# Fitting a minibinder to ATP synthase subunit delta

How does a small protein grip a surface that is both oily and charged? This site on ATP synthase subunit delta, from an Alphaproteobacteria bacterium, is mostly helical and mixes hydrophobic side chains with arginines, acids and small polar groups. A binder must cover the hydrocarbon without stranding charges away from water or a partner.

Target sequence: MARKQVSFTRIAQRYARIVFSLSSSSGDTELMRTQIGALVHAYAASDEMRVLCSSPVIDRASKIAAMRALARHMNVLPLVESLLVAMAENDRLAALPFLGDAFEACVREAAGVAQIEITSAFPLDDANVHEIATHVGREMGVRAVAKLRIDPSLIGGVVVRYGSLQWDASVKGKLALAAQTMYRVGT

Starting binder: SQEAFEKRYAEAVEKVKEEAAEYQEMADALASGENGKYTKEEVIEKRKELDEKVAKFLKELLKEYDALN

Predicted complex (target, then binder):
């Protein structure tokens, strides 16, 4: 059981919701979205950033100072700087890599867009990915966008997931009637 | 308590909406050239005040959230 990851994911989801609500109310959501994305990218690209965010040897004051310096170097919104400093003060910097996905989920929810996860043993054309998302969105009564994940260990086919629901999808045409029937009953 | 947190959260969101609307009204008046009612410097200062207030609300809300969890 991945208790530590689940905890940081939940923290990131709550922090992102609060930050989204504030940025939406102040009219800064799109810039906020871009800047959070840049921070997550910096985290993924830098060993030094990952160590700073997770190391127990680096004291809290040093983490706070580093976050202020990073925020000023990147010329982020005061709200983004405040977020980084608060995460350092609260010992939550390990949640930083999860903020991007969490904030994007807030954006999609506000726009009425669902994200579906498509897991395939093989790469799929962008057109096929889009077609699957459009079909699922139509069946669910929402706009949907897809996130493609390649899992070579997947035996056969393609698996489509939306929330707690999942089903196999054929590559050609629309989803099978049996899958649609099971989907409705299983909800 | 969680209920008290949610109330303060909602109040903060509404206050930010109010302050942002005040800023936007000033910015729109400046952009339209409406009778010179606001200077460029006044609009910039109002925006800075909005940004500082939003950042302060975030800091307070995250501190309260973490204290509950």
């Amino acid at each position: 059981m991945a208790r530590k990851q689940v905890s940081f994911t939940r923290i990131a989801q709550r922090y992102a919701r609060i930050v989204f609500s504030l940025s939406s109310s102040s009219g800064d959501t799109e810039l906020m979205r871009t800047q959070i994305g840049a921070l997550v990218h910096a985290y993924a690209a830098s060993d030094e950033m990952r160590v700073l965010c997770s190391s127990p040897v680096i004291d809290r004051a040093s983490k706070i100072a580093a976050m202020r310096a990073l925020a000023r170097h990147m010329n982020v919104l005061p709200l983004v700087e405040s977020l980084l400093v608060a995460m350092a003060e609260n010992d939550r910097l390990a949640a930083l890599p999860f903020l991007g996905d969490a904030f994007e989920a807030c954006v999609r929810e506000a726009a009425g867009v669902a994200q579906i996860e498509i897991t395939s043993a093989f790469p799929l054309d962008d057109a096929n990915v889009h077609e699957i998302a459009t079909h699922v969105g139509r069946e669910m009564g929402v706009r949907a966008v897809a996130k493609l994940r390649i899992d070579p260990s997947l035996i056969g086919g393609v698996v489509v997931r939306y929330g707690s629901l999942q089903w196999d999808a054929s590559v050609k045409g629309k989803l099978a009637l049996a899958a649609q029937t099971m989907y409705r009953v299983g909800t | 308590s969680q209920e008290a947190f949610e109330k303060r959260y909602a109040e903060a969101v509404e206050k930010v909406k109010e302050e942002a609307a005040e800023y936007q009204e000033m910015a729109d008046a400046l952009a339209s050239g409406e009778n010179g009612k606001y200077t460029k410097e006044e609009v910039i200062e109002k925006r800075k005040e909005l940004d500082e207030k939003v950042a302060k609300f975030l800091k307070e809300l995250l501190k309260e959230y973490d204290a509950l969890n």

The 69-residue binder meets the site with two helices. Each variant is built from and compared with the current lead, initially the starting design. All structures and binding effects here are computed, and none is measured.

## 1. V16->M/L61->I

Q: What does V16->M/L61->I do to the starting design?

A: The modelled interaction gets weaker. In the lead, binder V16 rests against target S25 and S26, and binder L61 against target I18. Methionine adds length, while isoleucine moves a branch closer to the backbone. Either could upset the fit, but the variant has no reliable placement to show which.

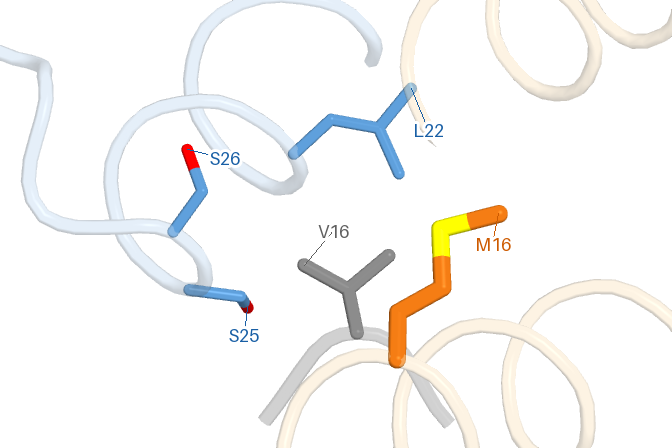
V16->M laid onto the earlier pose near target L22, S25 and S26, with the old side chain gray, the new one orange and target residues blue. Each close-up shows one of several predicted models, with close polar atoms joined by dashes; the text follows the consensus of the predictions, so the two can differ.

## 2. D51->E

Q: How does the longer acid of D51->E fare?

A: Predicted affinity is much lower. Binder D51 touches target P78 and lies near the like charge of target D28. Glutamate's extra methylene might sharpen that repulsion, though the new pose is too uncertain to confirm it.

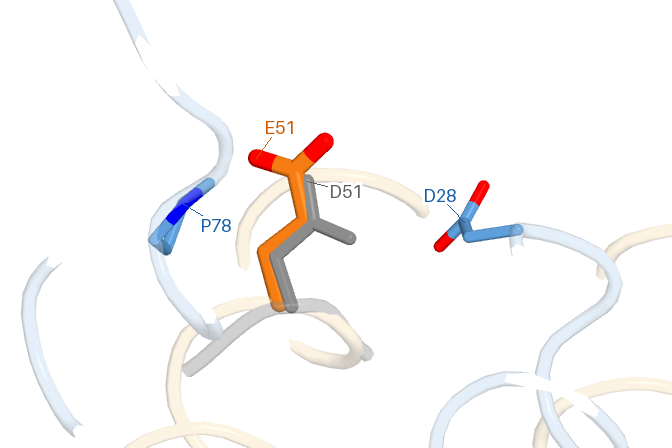
D51->E overlaid on the earlier pose, with target D28 and P78.

## 3. R47->Y/D66->N

Q: What happens with R47->Y/D66->N?

A: The pair is predicted to be severely damaging. Binder R47 forms a salt bridge with target D28. Binder D66 forms one with target R92 and hydrogen-bonds to target Y15 and N90. Both replacements are neutral and cannot preserve these ion pairs. No dependable pose emerges, and their effects cannot be separated.

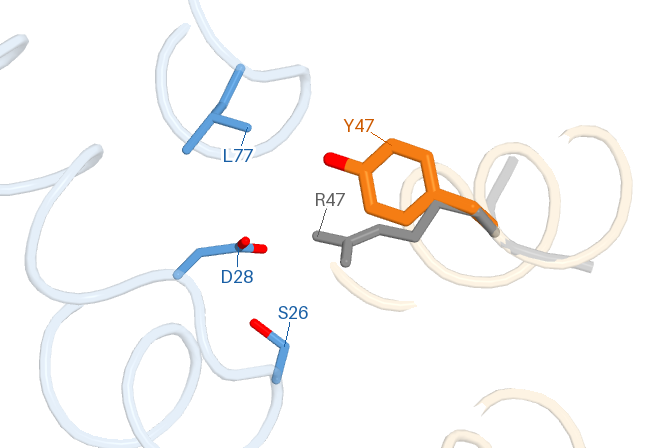
R47->Y set onto the earlier pose beside target S26, D28 and L77.

## 4. R47->H

Q: What about R47->H alone?

A: This variant is far less likely to bind, by the model, and its position on the target is unresolved. Histidine is shorter than arginine and mostly uncharged at neutral pH. Like tyrosine, it is probably a poor partner for target D28.

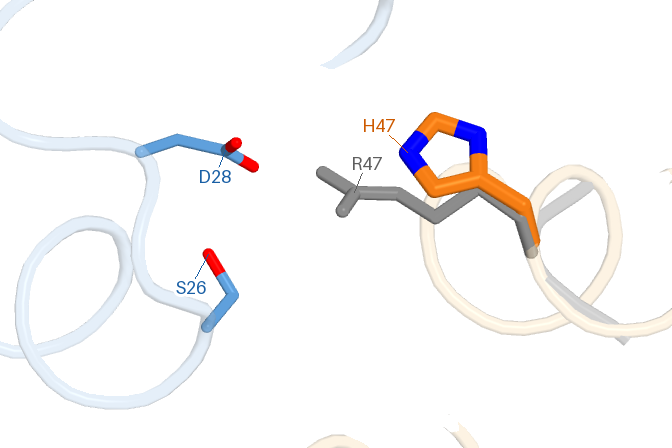
R47->H superimposed on the earlier pose near target S26 and D28.

## 5. E6->T/D66->K

Q: How does the binder respond to E6->T/D66->K?

A: The modelled interaction gets much weaker, with no trustworthy pose. In the lead, binder E6 pairs with target R14 and binder D66 with target R92. Threonine removes one negative charge and lysine reverses the other. Repulsion near R92 is plausible, but neither substitution is isolated.

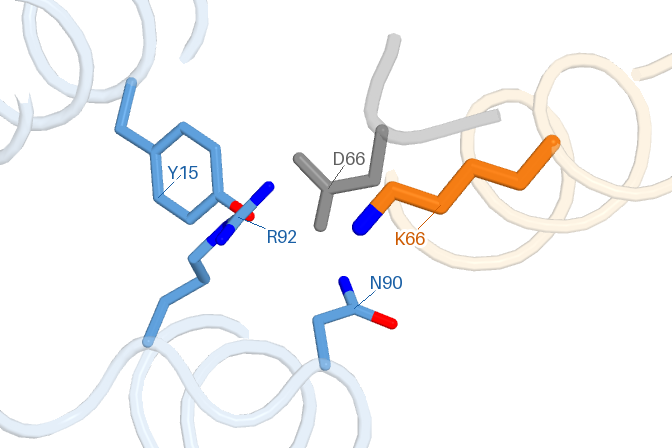
D66->K placed on the earlier pose among target Y15, N90 and R92.

## 6. E6->R

Q: What follows from E6->R?

A: Predicted affinity falls steeply, and the model cannot place the binder with confidence. An arginine replaces the acid that pairs with target R14. With target R17 also nearby, a likely cause is the added positive charge beside an already positive patch.

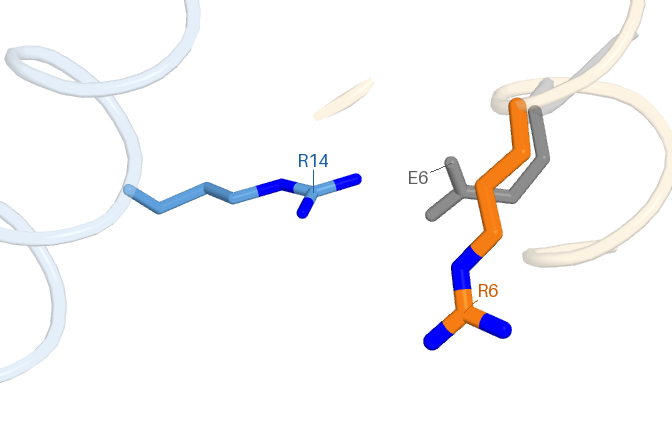
E6->R laid onto the earlier pose next to target R14.

## 7. V13->L

Q: How does V13->L affect the design?

A: It is predicted to be highly damaging. Binder V13 only grazes target S21 and S25, and the variant yields no firm pose. Leucine may need more room than exists there, but such faint contacts do not explain so large a loss.

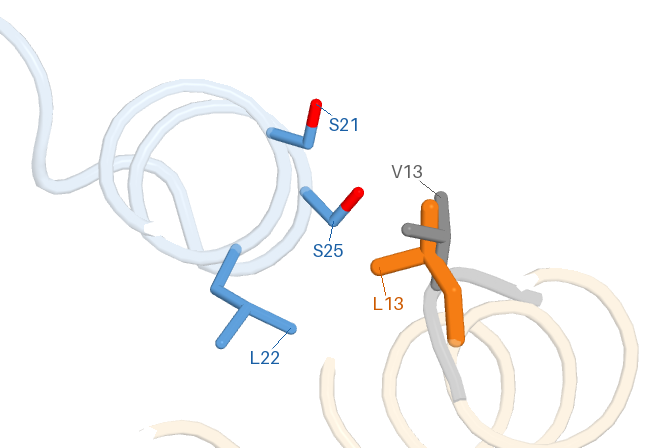
V13->L overlaid on the earlier pose, with target S21, L22 and S25.

## 8. L58->W

Q: What does the model make of L58->W?

A: The binder becomes far less likely to bind, by the model. Binder L58 nestles among target V19, L22, L79, S82 and L83, a largely hydrophobic pocket. Tryptophan is hydrophobic too, but its rigid double ring is probably too bulky. The resulting pose is unreliable.

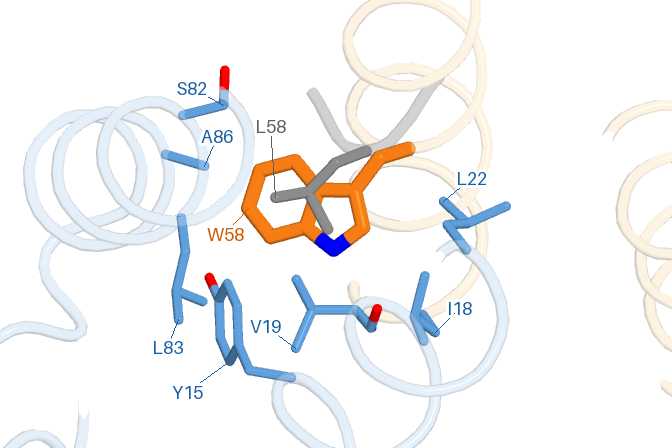
L58->W amid target residues including V19, L22, S82 and L83.

## 9. L58->F

Q: And the smaller ring of L58->F?

A: Predicted affinity is again much lower, and the placement is uncertain. Phenylalanine keeps the hydrocarbon character but trades leucine's forked tip for a flat ring. Together with tryptophan, it suggests that the pocket around target V19, L22 and L83 selects for shape as well as oiliness.

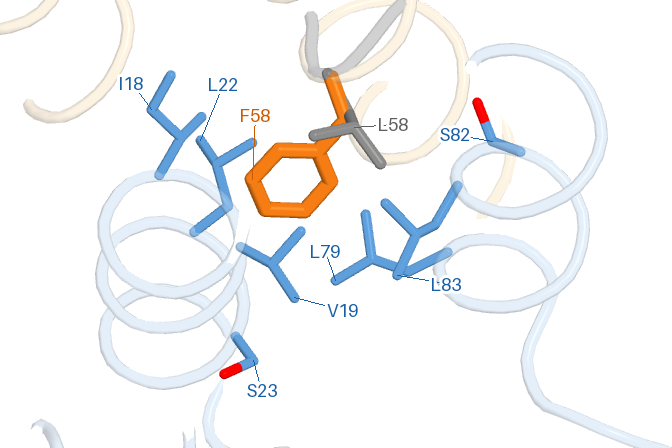
L58->F set onto the earlier pose near target V19, L22, L79 and L83.

## 10. Y9->F/K53->V

Q: What is the effect of Y9->F/K53->V?

A: The pair is predicted to be advantageous and becomes the current lead. Binder Y9 lies against target I18 and S21, hydrogen-bonding to S21 and the backbone of target R17. F9 gives up those bonds but keeps a ring against R17, I18 and S21. Binder F5 now reaches I18, and binder E6 pairs with R17.

The ring may settle better without its hydroxyl. Binder position 53 has no lasting target contact before or after, but it could act through the binder's fold, so the credit cannot be assigned.

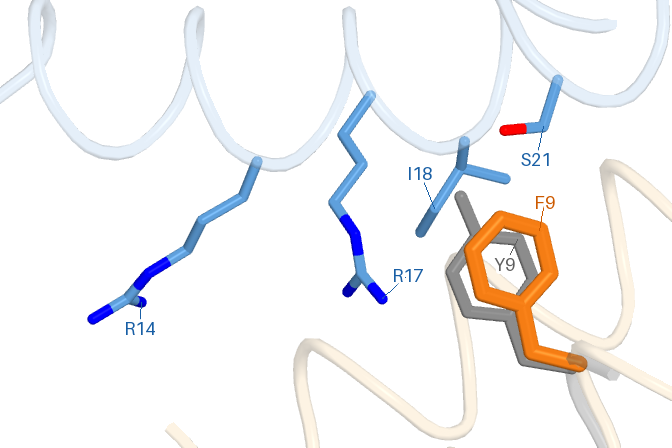
Y9->F beside target R14, R17, I18 and S21.

## 11. L61->V

Q: What does L61->V do to this lead?

A: The modelled interaction gets far weaker. Binder L61 leans on target I18 and L22, while the variant finds no convincing pose. Valine is shorter and branches next to the backbone, so it may fall short of these residues and suit the helix less well.

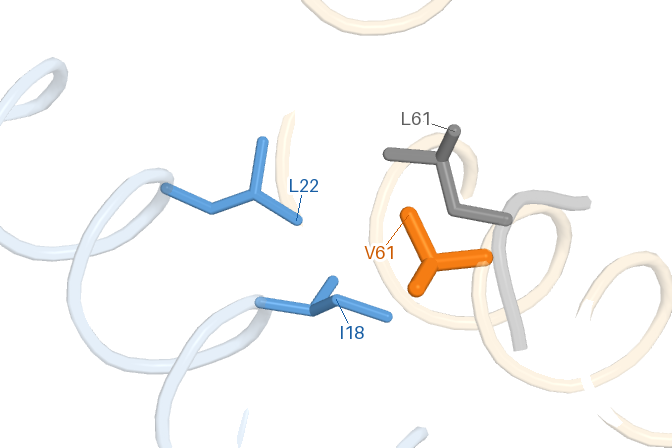
L61->V superimposed on the earlier pose, with target I18 and L22.

## 12. V54->K

Q: How does V54->K play out?

A: Predicted affinity is much higher, and the substitution is carried forward. Binder V54 touches target L79. K54 keeps that contact, lies along and hydrogen-bonds to target S24, and forms a salt bridge with target D28. Lysine seems suited to this boundary, offering hydrocarbon to the leucine and a charged tip to the polar rim.

The interface also shifts. Binder V13 meets target S21, binder V16 moves from target S25 and S26 to L22, and binder K17 leaves S25. Binder K59 gains a salt bridge with target E89.

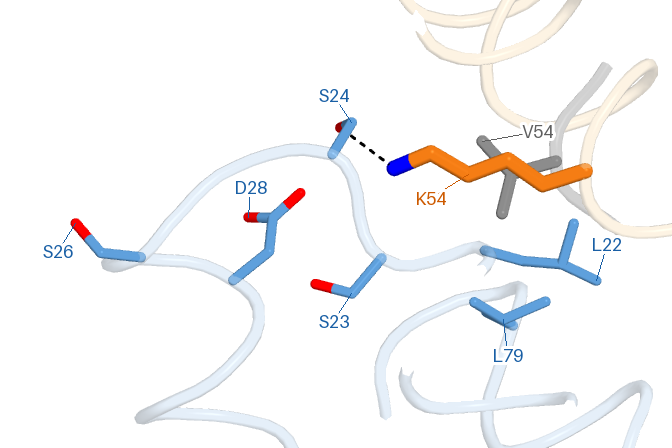
V54->K among target residues including S24, D28 and L79.

## 13. Y65->S

Q: What comes of Y65->S?

A: The modelled interaction gets stronger, making this variant the current lead. Binder Y65 rests against target R14, whereas S65 hydrogen-bonds to it. Binder D66 gains a salt bridge to R14, and binder N69 also comes into contact with it. Removing the ring probably lets these polar groups gather around the arginine.

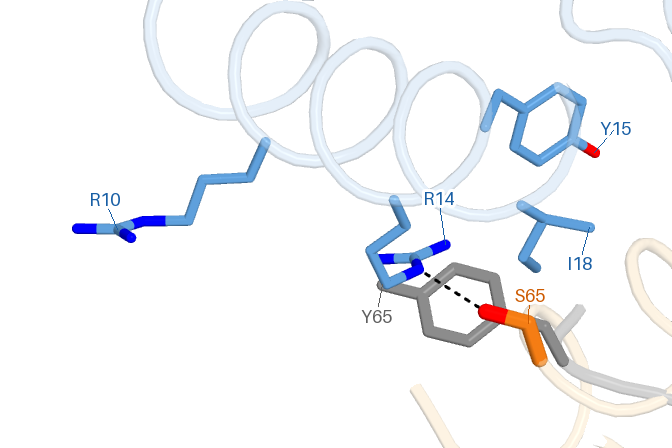
Y65->S with target R10, R14, Y15 and I18.

## 14. E6->D

Q: What changes with E6->D?

A: It is predicted to be tolerated, with no clear gain, so the lead stays. The shorter acid loses binder E6's salt bridge to target R17, and binder F9 also loses touch with R17. That bridge appears dispensable here, suggesting that the earlier arginine substitution suffers more from its positive charge than from a missing ion pair.

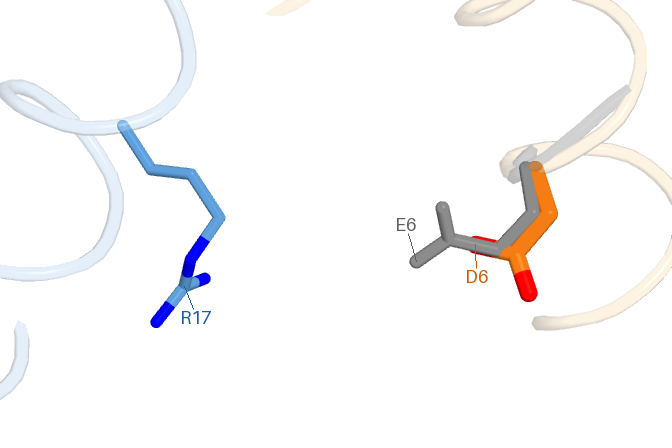
E6->D near target R17.

## 15. L58->Y/L61->I

Q: How does L58->Y/L61->I compare with the lead?

A: It is far less likely to bind, by the model. Binder Y58 keeps leucine's pocket contacts and adds target I18, which binder I61 still touches. Binder D66 gains a hydrogen bond to target N90 but no longer rests against target Y15. Binder K54 stops lying along target S24, and binder K59 loses its bridge to target E89.

An oversized ring may be pushing the helix out of place, consistent with the other aromatics at 58, although isoleucine could contribute.

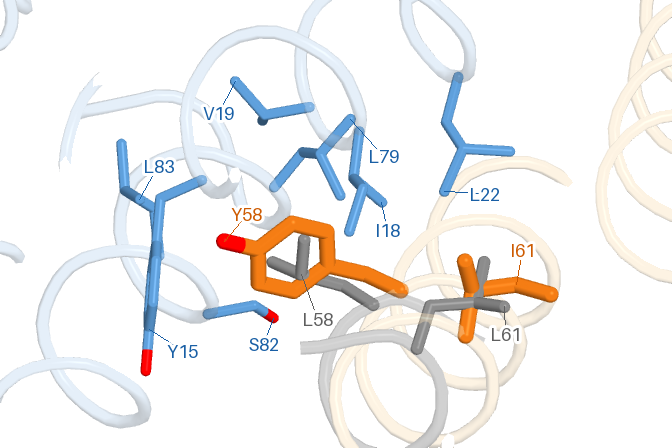
L58->Y/L61->I with target residues including I18, V19, L22, L79 and L83.

## 16. L61->F

Q: What about L61->F?

A: Predicted affinity is essentially unchanged, and the lead is retained. Binder F61 covers target I18 as leucine does, while binder F9 exchanges contact with target R17 for L22. Position 61 seems to have room for a ring. Both accepted residues are unbranched next to the backbone, unlike valine and isoleucine.

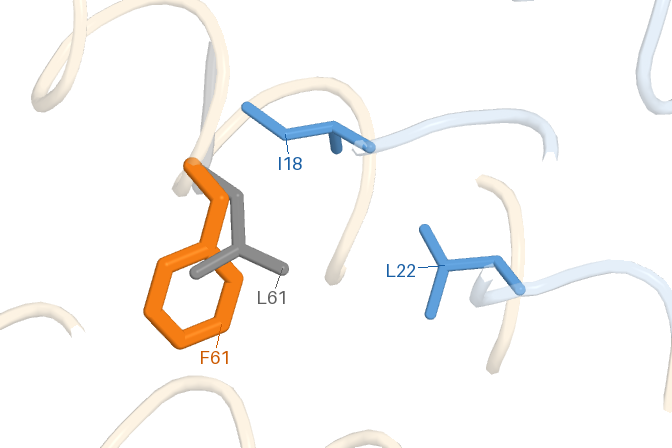
L61->F beside target I18 and L22.

## 17. K63->Q

Q: What does K63->Q bring?

A: The modelled interaction stays about the same, and the substitution is not kept. Lysine and glutamine alike only brush target N90. The salt bridge from binder K59 to target E89 disappears, suggesting that it contributes little.

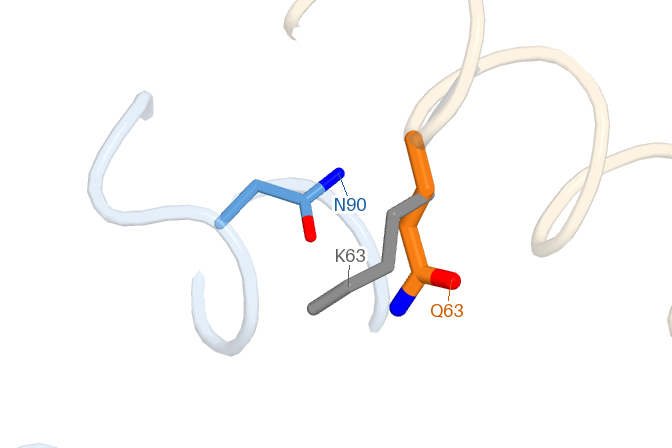
K63->Q near target N90.

## 18. F9->S/D66->L

Q: What is the result of F9->S/D66->L?

A: The pair is predicted to be very damaging. Binder S9 loses the ring's hold on target R17, I18 and S21. Binder L66 touches target N90 and R92, but lacks aspartate's salt bridges to target R14 and R92 and its hydrogen bond to target Y15.

Binder S65 gains a backbone hydrogen bond to R14, while the binder's E6, K54 and N69 lose contacts with target R17, S24 and R14, respectively. Either substitution could drive the decline.

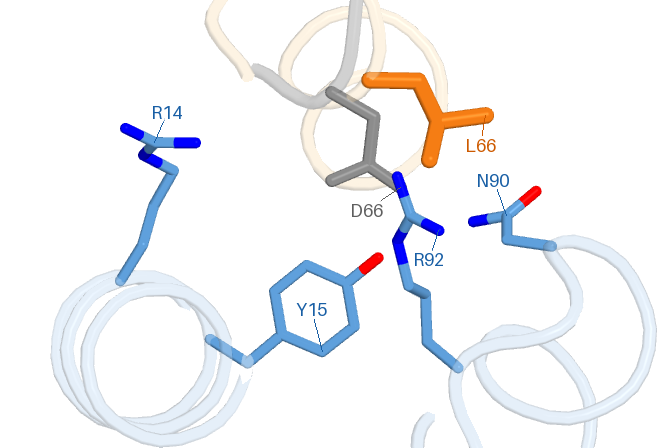
D66->L among target R14, Y15, N90 and R92.

## What this target wants

The best design overall is variant 13, carrying Y9->F/K53->V/V54->K/Y65->S. Its interface is confidently modelled, and its predicted affinity is far higher than the starting design's.

Final binder: SQEAFEKRFAEAVEKVKEEAAEYQEMADALASGENGKYTKEEVIEKRKELDEVKAKFLKELLKESDALN

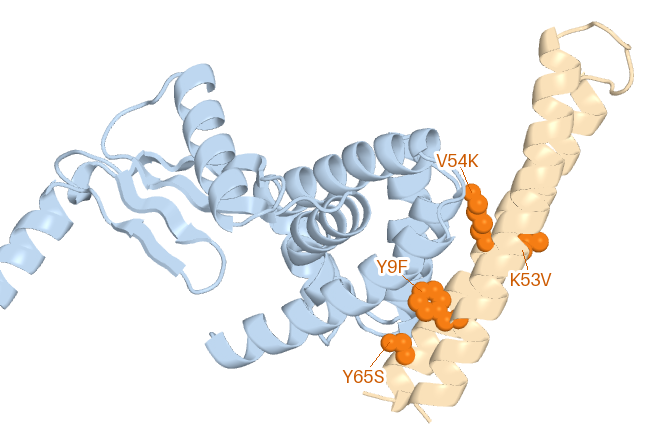
The final complex, with the target pale blue, the binder pale orange and side chains that differ from the start as orange spheres.

At the hydrophobic center, the predictions favor leucine at binder position 58, in the pocket of target V19, L22, L79, S82 and L83. Around target I18, they favor leucine or phenylalanine at binder 61 and support a ring at binder 9, though 9 is never changed alone. Binder V16, F57 and L62 complete this nonpolar cover.

At the edges, they favor complementary charges. Binder R47 and K54 supply long, positive side chains to target D28. At the other end, a small polar serine at binder 65 meets target R14, and binder D66 bridges target R14 and R92. Every variant lacking that aspartate is predicted to bind much more weakly, though each carries a second substitution.

Binder 6 accepts either acid, and 63 accepts lysine or glutamine. The predictions argue against aromatic rings at 58, valine at 61, histidine at 47, arginine at 6, and even the modest enlargements V13->L and D51->E.